# Fitting a minibinder to a bacterial DNA-binding protein

How can a few helices cover a surface that is partly oily, partly charged and rich in loops? This site on a bacterial DNA-binding protein mixes hydrophobic strand residues with prolines, aromatic rings, arginines and exposed backbone groups, each calling for a different partner.

Target sequence: MDFGNFGTVSFTKQAKAAPFVDFLSQGKLMATKCKKCGNKYFPPRMDCASCRTSDMEWFEIKSKGKLLTFTQVQYGPLGFEADVPYVLGIVQFPEGVSVLSRVSKKIPFEEIKVGMELGVIPIKLSEEKFSYEFVK

Starting minibinder: SFFFFFFFFQAENEEDEKELEKLFEAVFRRHLKRAEKAKGKEKEKYLKKYESMAQEFEALVQLGANLDQLLWFLEQFQNQ

Predicted complex (target, then binder):
Amino acid sequence: MDFGNFGTVSFTKQAKAAPFVDFLSQGKLMATKCKKCGNKYFPPRMDCASCRTSDMEWFEIKSKGKLLTFTQVQYGPLGFEADVPYVLGIVQFPEGVSVLSRVSKKIPFEEIKVGMELGVIPIKLSEEKFSYEFVK
Amino acid sequence: SFFFFFFFFQAENEEDEKELEKLFEAVFRRHLKRAEKAKGKEKEKYLKKYESMAQEFEALVQLGANLDQLLWFLEQFQNQ
Repeated sequence: MDFGNFGTVSFTKQAKAAPFVDFLSQGKLMATKCKKCGNKYFPPRMDCASCRTSDMEWFEIKSKGKLLTFTQVQYGPLGFEADVPYVLGIVQFPEGVSVLSRVSKKIPFEEIKVGMELGVIPIKLSEEKFSYEFVK
Repeated sequence: SFFFFFFFFQAENEEDEKELEKLFEAVFRRHLKRAEKAKGKEKEKYLKKYESMAQEFEALVQLGANLDQLLWFLEQFQNQ
């Protein structure tokens, strides 16, 4: 199971964040929380940026959040030329983290507005590649 | 656009900021070199990829992406 870029290079280190991709394959978008100070992280970290402890717990992002900001991207990475244009957004979730991802293409661009409620769901890109996106 | 990233970005952790700068340079330099060495249609393909990466990274900075989000973006292209 491979969300390859995630598992390779994260602030929290690749090996410590490996469960994230496993959770995605199970249909769960997971973040981490420091058990010592309570700081929450997405992308998930396996050590706290403040306390430097490795005593972290996983929690699922299940709620709808509010779209803080968005922009439309005219060019995308090669291999997905049909992807462009696409919308990037940052959504703040009640669970205490913000998430950067794409807004689903099922949502017309003209309906996207700051403050709108969006959920986030894992998506399967291929047999070994997963991601996630914002949905109504 | 990249100059504004290095001069105006303020990280909360100096070590993490240095890691971002190192990865940024490694990723973009590698892809630029690939495009410079290529010829014909392959050159055009690599230049478009480079430009797309730069545009998206700039969009992330303008969106206010935090340091971890920017690192996560760069890591997706490190092995491509």

All structures and outcomes here are model predictions, not experimental results.

Initially, binder helix 2 lays S52, Q55, E56, L60 and L63 across the target's Y75–G76 loop and neighbouring strands. On helix 3, D68 pairs with target R45, Q69 meets target L100, and W72 rests against target F20, F42 and P43. Each round mutates the incumbent, the best design so far, and is compared with it.

## Round 1

What happens with D16E+D68S+E75L, spanning helices 1 and 3? The variant is a poorer predicted binder. E16 gains a salt bridge to target R45, but position 68 loses its own, and S68 only grazes target P43. Position 75 makes no steady contact either way. No single mutation can be blamed.

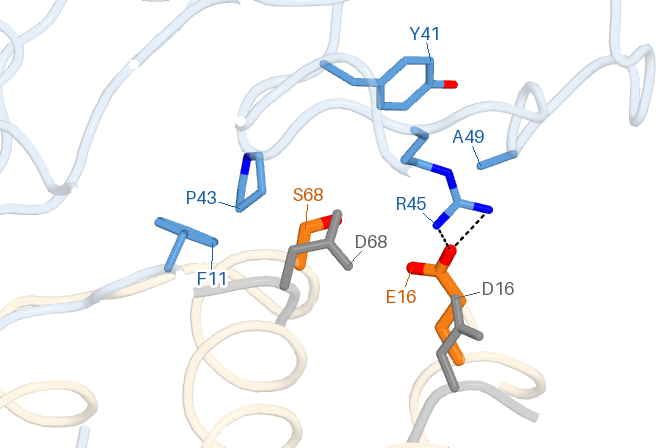
D68S and D16E near target P43 and R45, with old side chains gray, new ones orange and target residues blue. Here and below, any dashes link polar atoms that lie close in one sampled model; the description keeps to bonds found in a majority of the models.

## Round 2

How does Q55P fare in helix 2? It is predicted to be strongly deleterious, and the model cannot place the binder reliably. Q55 lay against target Y75 and hydrogen-bonded to its backbone. Proline cannot reproduce that bond and probably distorts the helix.

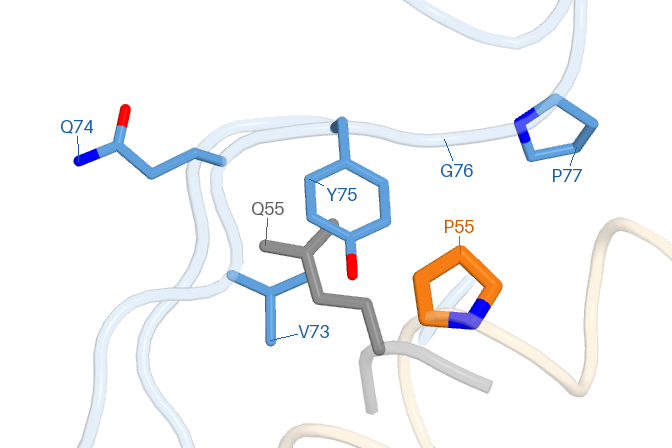
Q55P beside target Y75, G76 and P77.

## Round 3

Does K48R, exchanging positive side chains on helix 2, matter? It is predicted to be beneficial and becomes the incumbent. The lysine had no lasting partner, whereas arginine lies against target P77 and L78. Its longer reach and flat guanidinium group may suit this loop.

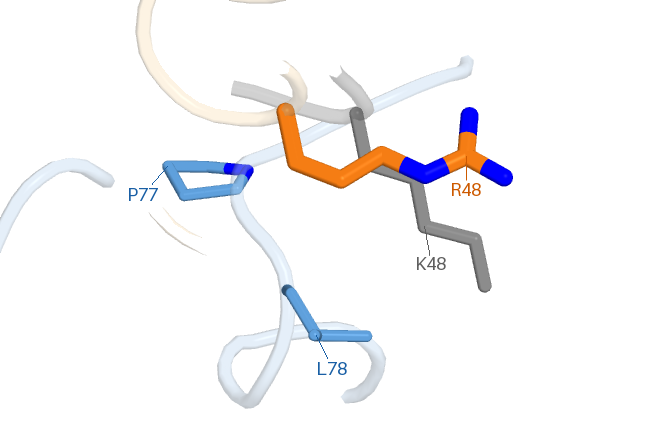
K48R with target P77 and L78.

## Round 4

What about D16E+D68N+Q78A? This design is predicted to bind more weakly. E16 again pairs with target R45. N68 gives up that charge pairing but stays against the arginine and hydrogen-bonds to the backbone of target P43. Position 78 remains unengaged. These contacts do not clearly explain the decline.

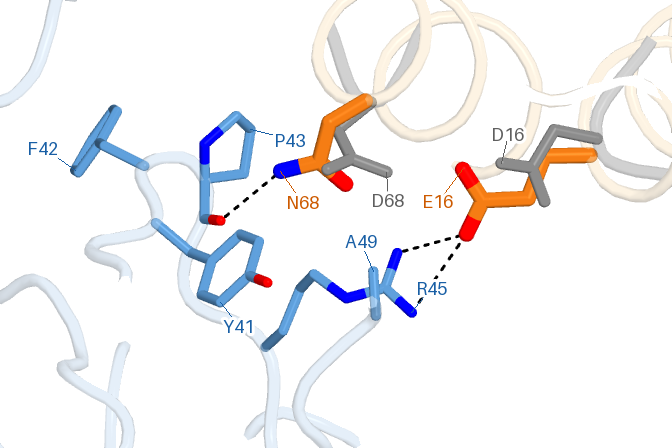
D68N and D16E near target F42, P43 and R45.

## Round 5

What follows from L60Q+F77Y, adding polar groups to helices 2 and 3? The result is a much poorer predicted binder, with no dependable binding arrangement. L60 had rested on target L100, while F77 had no steady contact. Without a reliable structure, the cause stays open.

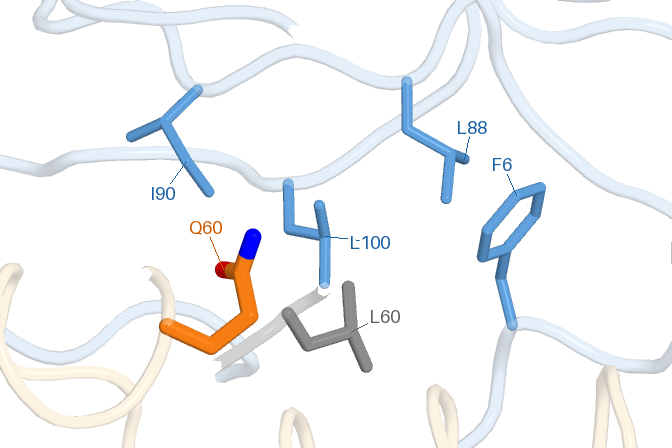
L60Q near target L88, I90 and L100.

## Round 6

And K49E+Q62K+F77Y, on the same helices? The trio is predicted to bind more tightly, and all three mutations are carried forward. Position 49 moves from brushing target P77 to lying against target F3, which Y77 also reaches. K62 stays unengaged, and binder E56 loses its hydrogen bond to target Y86. Covering the F3 ring plausibly helps, though the credit cannot be divided.

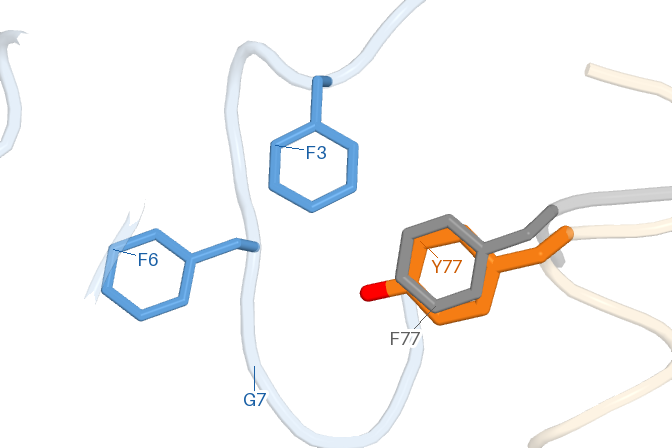
F77Y with target F3, F6 and G7.

## Round 7

How does D16E+S52G+D68N compare, with a mutation in each helix? It is predicted to bind far more weakly. E16 and N68 engage target R45 and P43 as in round 4. Meanwhile, S52 had fitted against target Y75, G76 and P77, which glycine merely skims. That looser fit may contribute.

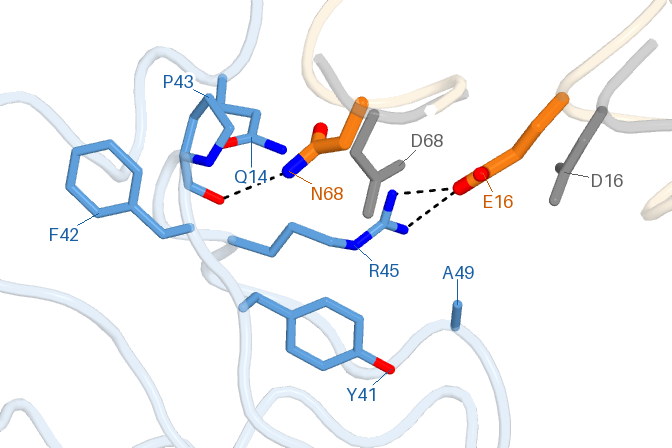
D68N and D16E beside target Y41, P43 and R45.

## Round 8

What does S52G+Q76Y do, shrinking one side chain and enlarging another? The pair is predicted to be strongly deleterious. Glycine again loosens contact with the target loop. Binder Q76 had touched target V9 and S10 and hydrogen-bonded to the latter's backbone; tyrosine loses that bond and meets target N5 and V9. The binder shifts, and either mutation could be responsible.

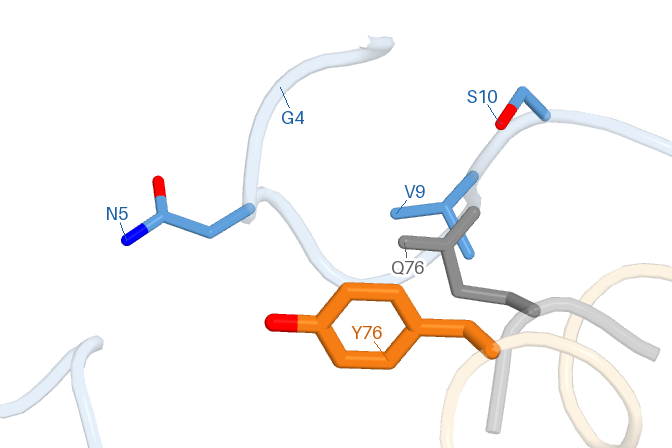
Q76Y near target N5, V9 and S10.

## Round 9

Where does S52Y+A59N+Y77S lead? It gives a poorer predicted binder. Y52 reaches target F3, F6, P77 and F80 and hydrogen-bonds to target D83 and R102, but no longer lies against target Y75 and G76. N59, like the alanine, only brushes the strands, and S77 abandons target F3. New contacts evidently need not outweigh lost ones.

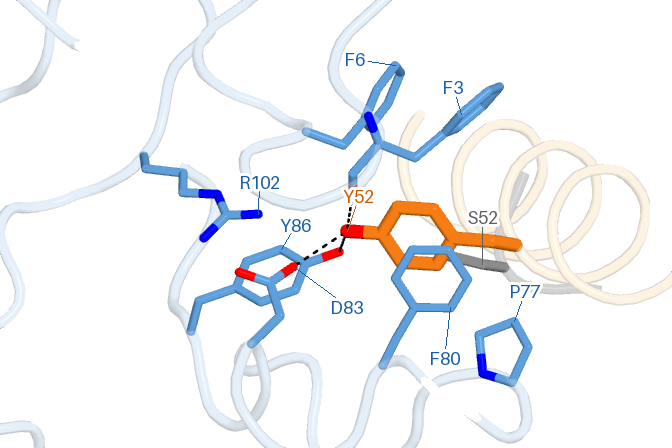
S52Y among target F3, F6, P77, F80, D83 and R102.

## Round 10

How much does L63A change, alone on helix 2? It is predicted to be highly deleterious. Leucine nestled against target T69, F70, T71 and L88, while alanine scarcely reaches the strands. Removing this hydrophobic bulk probably leaves the patch underfilled.

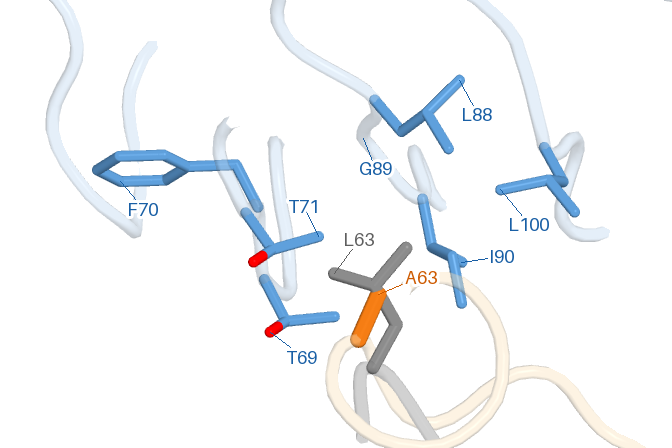
L63A against target T69, F70, T71 and L88.

## Round 11

What if E49L replaces a helix 2 charge with hydrocarbon? The mutation is predicted to be neutral, so the incumbent keeps E49. Leucine exchanges contact with target F3 for F6 and P77, suggesting that this position tolerates quite different chemistry.

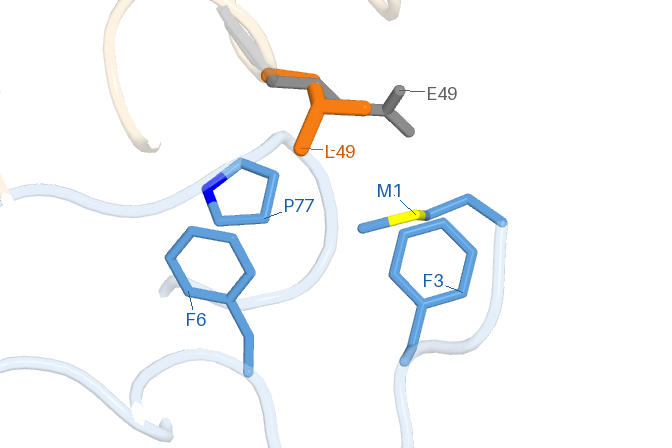
E49L near target F3, F6 and P77.

## Round 12

What comes of L60Q+D68N, placing amides on helices 2 and 3? This is a better predicted binder and takes over as incumbent. Q60 keeps the leucine's contact with target L100. N68 trades the salt bridge for a hydrogen bond to the target P43 backbone and contact with P43 and R45. Binder E56 also regains its bond to target Y86.

Both mutations appeared in poorer predicted binders, and L60Q now coexists with the Y77 that accompanied it in round 5. Their effects seem to depend on context.

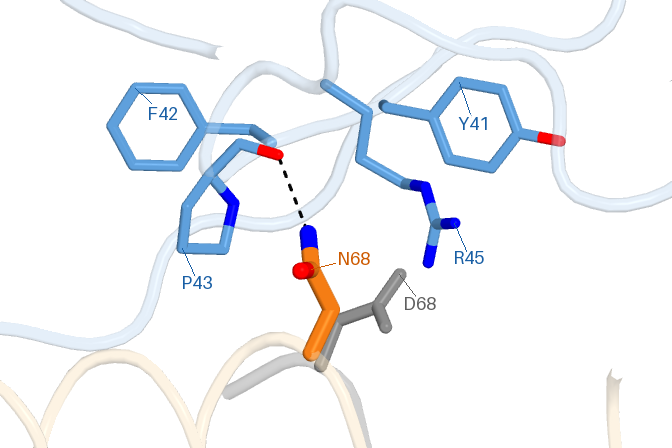
D68N with target F42, P43 and R45.

## Round 13

How does E56D+Q76R fare, shortening an acid and adding a base? The design is predicted to bind much more weakly, with no trustworthy placement. E56 had touched target L88, hydrogen-bonded to Y86 and formed a salt bridge with R102; binder Q76 by now only grazed target G7 through S10. Aspartate may be too short, although the arginine could also be responsible.

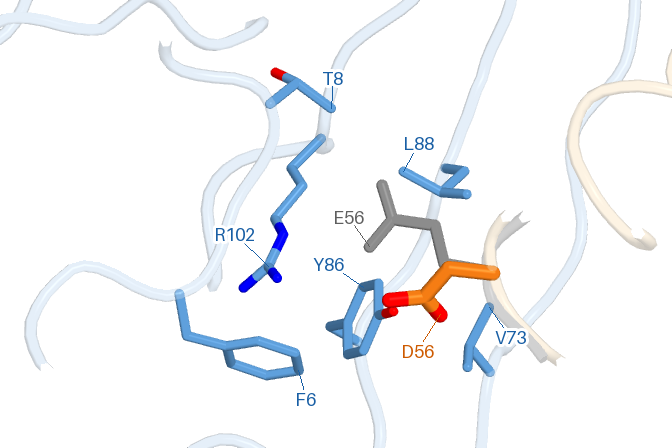
E56D laid onto the earlier design's pose, near target Y86, L88 and R102.

## Round 14

What does S52G do by itself? It is predicted to be deleterious. Contact with target Y75, G76 and P77 gives way to a glancing touch on F6. The binder shifts, and its R48 loses hydrogen bonds to target Y75 and G76. Serine seems to help seat the helix against this loop.

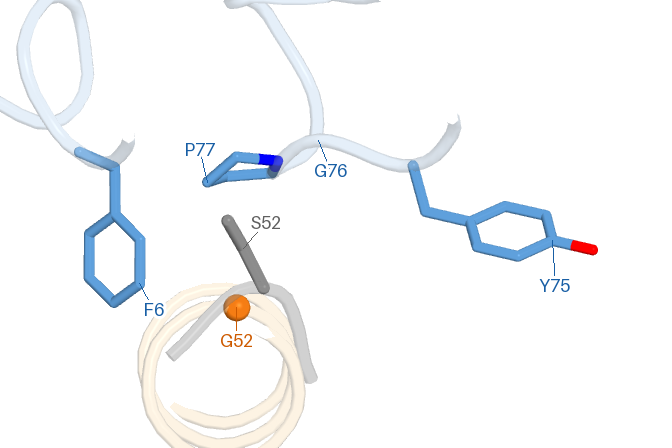
S52G beside target F6, Y75, G76 and P77.

## Round 15

And K45R+S52G, both on helix 2? This pair is predicted to bind more weakly than the incumbent. Binder position 45 only brushes the target, at L78 before and M1 after. Glycine again loosens the loop contact, and the shifted binder's R48 leaves target Y75, much as with S52G alone.

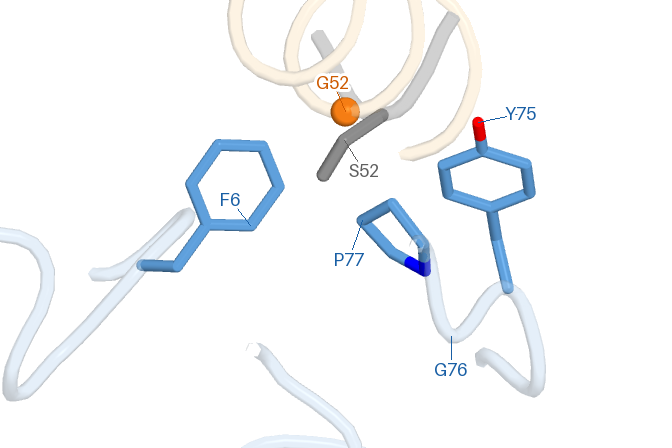
S52G in the double mutant, near target F6, Y75 and P77.

## Round 16

What happens when W72Y swaps aromatics on helix 3? It yields a far poorer predicted binder. Tryptophan lay against target S10, F20, P43 and P44. Tyrosine finds no steady contact, and the binder sits differently. The broader indole ring probably anchors this part of the interface.

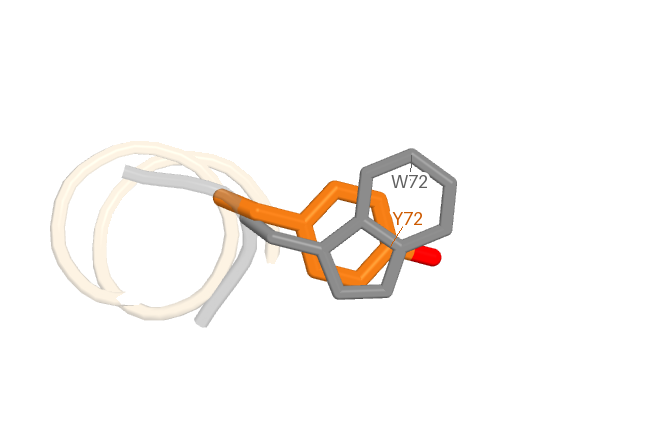
W72Y, with the old binder laid onto the new pose and no target residue close enough to draw.

## What this target wants

The best design comes from round 12 and carries K48R+K49E+L60Q+Q62K+D68N+F77Y. It is predicted to bind far more tightly than the start, with a confidently modelled interface.

Final minibinder: SFFFFFFFFQAENEEDEKELEKLFEAVFRRHLKRAEKAKGKEKEKYLREYESMAQEFEAQVKLGANLNQLLWFLEQYQNQ

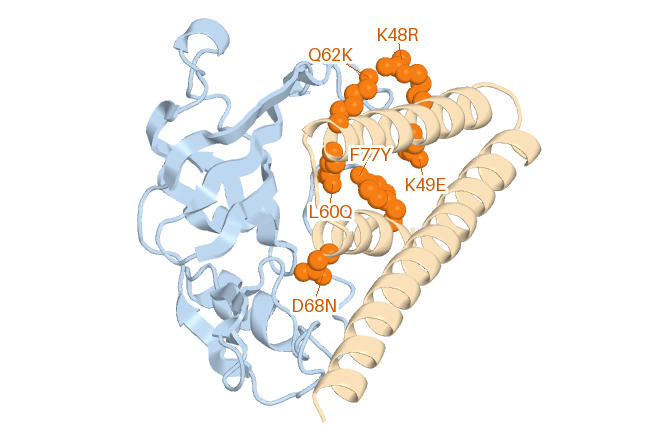
The final complex, with the target pale blue, the binder pale orange and side chains that differ from the start as orange spheres.

The predictions favor two hydrophobic anchors on the binder: L63 on the target's strands around T71 and L88, and W72 against target F20, P43 and P44. Along the target's Y75–L78 loop, they favor arginine at binder position 48, serine at 52 and glutamine at 55, combining close fit with hydrogen bonding.

Less certainly, since these were tested in combinations, they favor the binder's long acid E56 facing target Y86 and R102, aromatic Y77 on target F3, amide Q60 on target L100 and amide N68 beside the target's P43 backbone. Binder position 49 accepts glutamate or leucine.

The predictions argue against shrinking either anchor, glycine at 52 and proline at 55. D16E and S52Y also warrant caution: despite their new contacts, they appeared only within poorer predicted binders.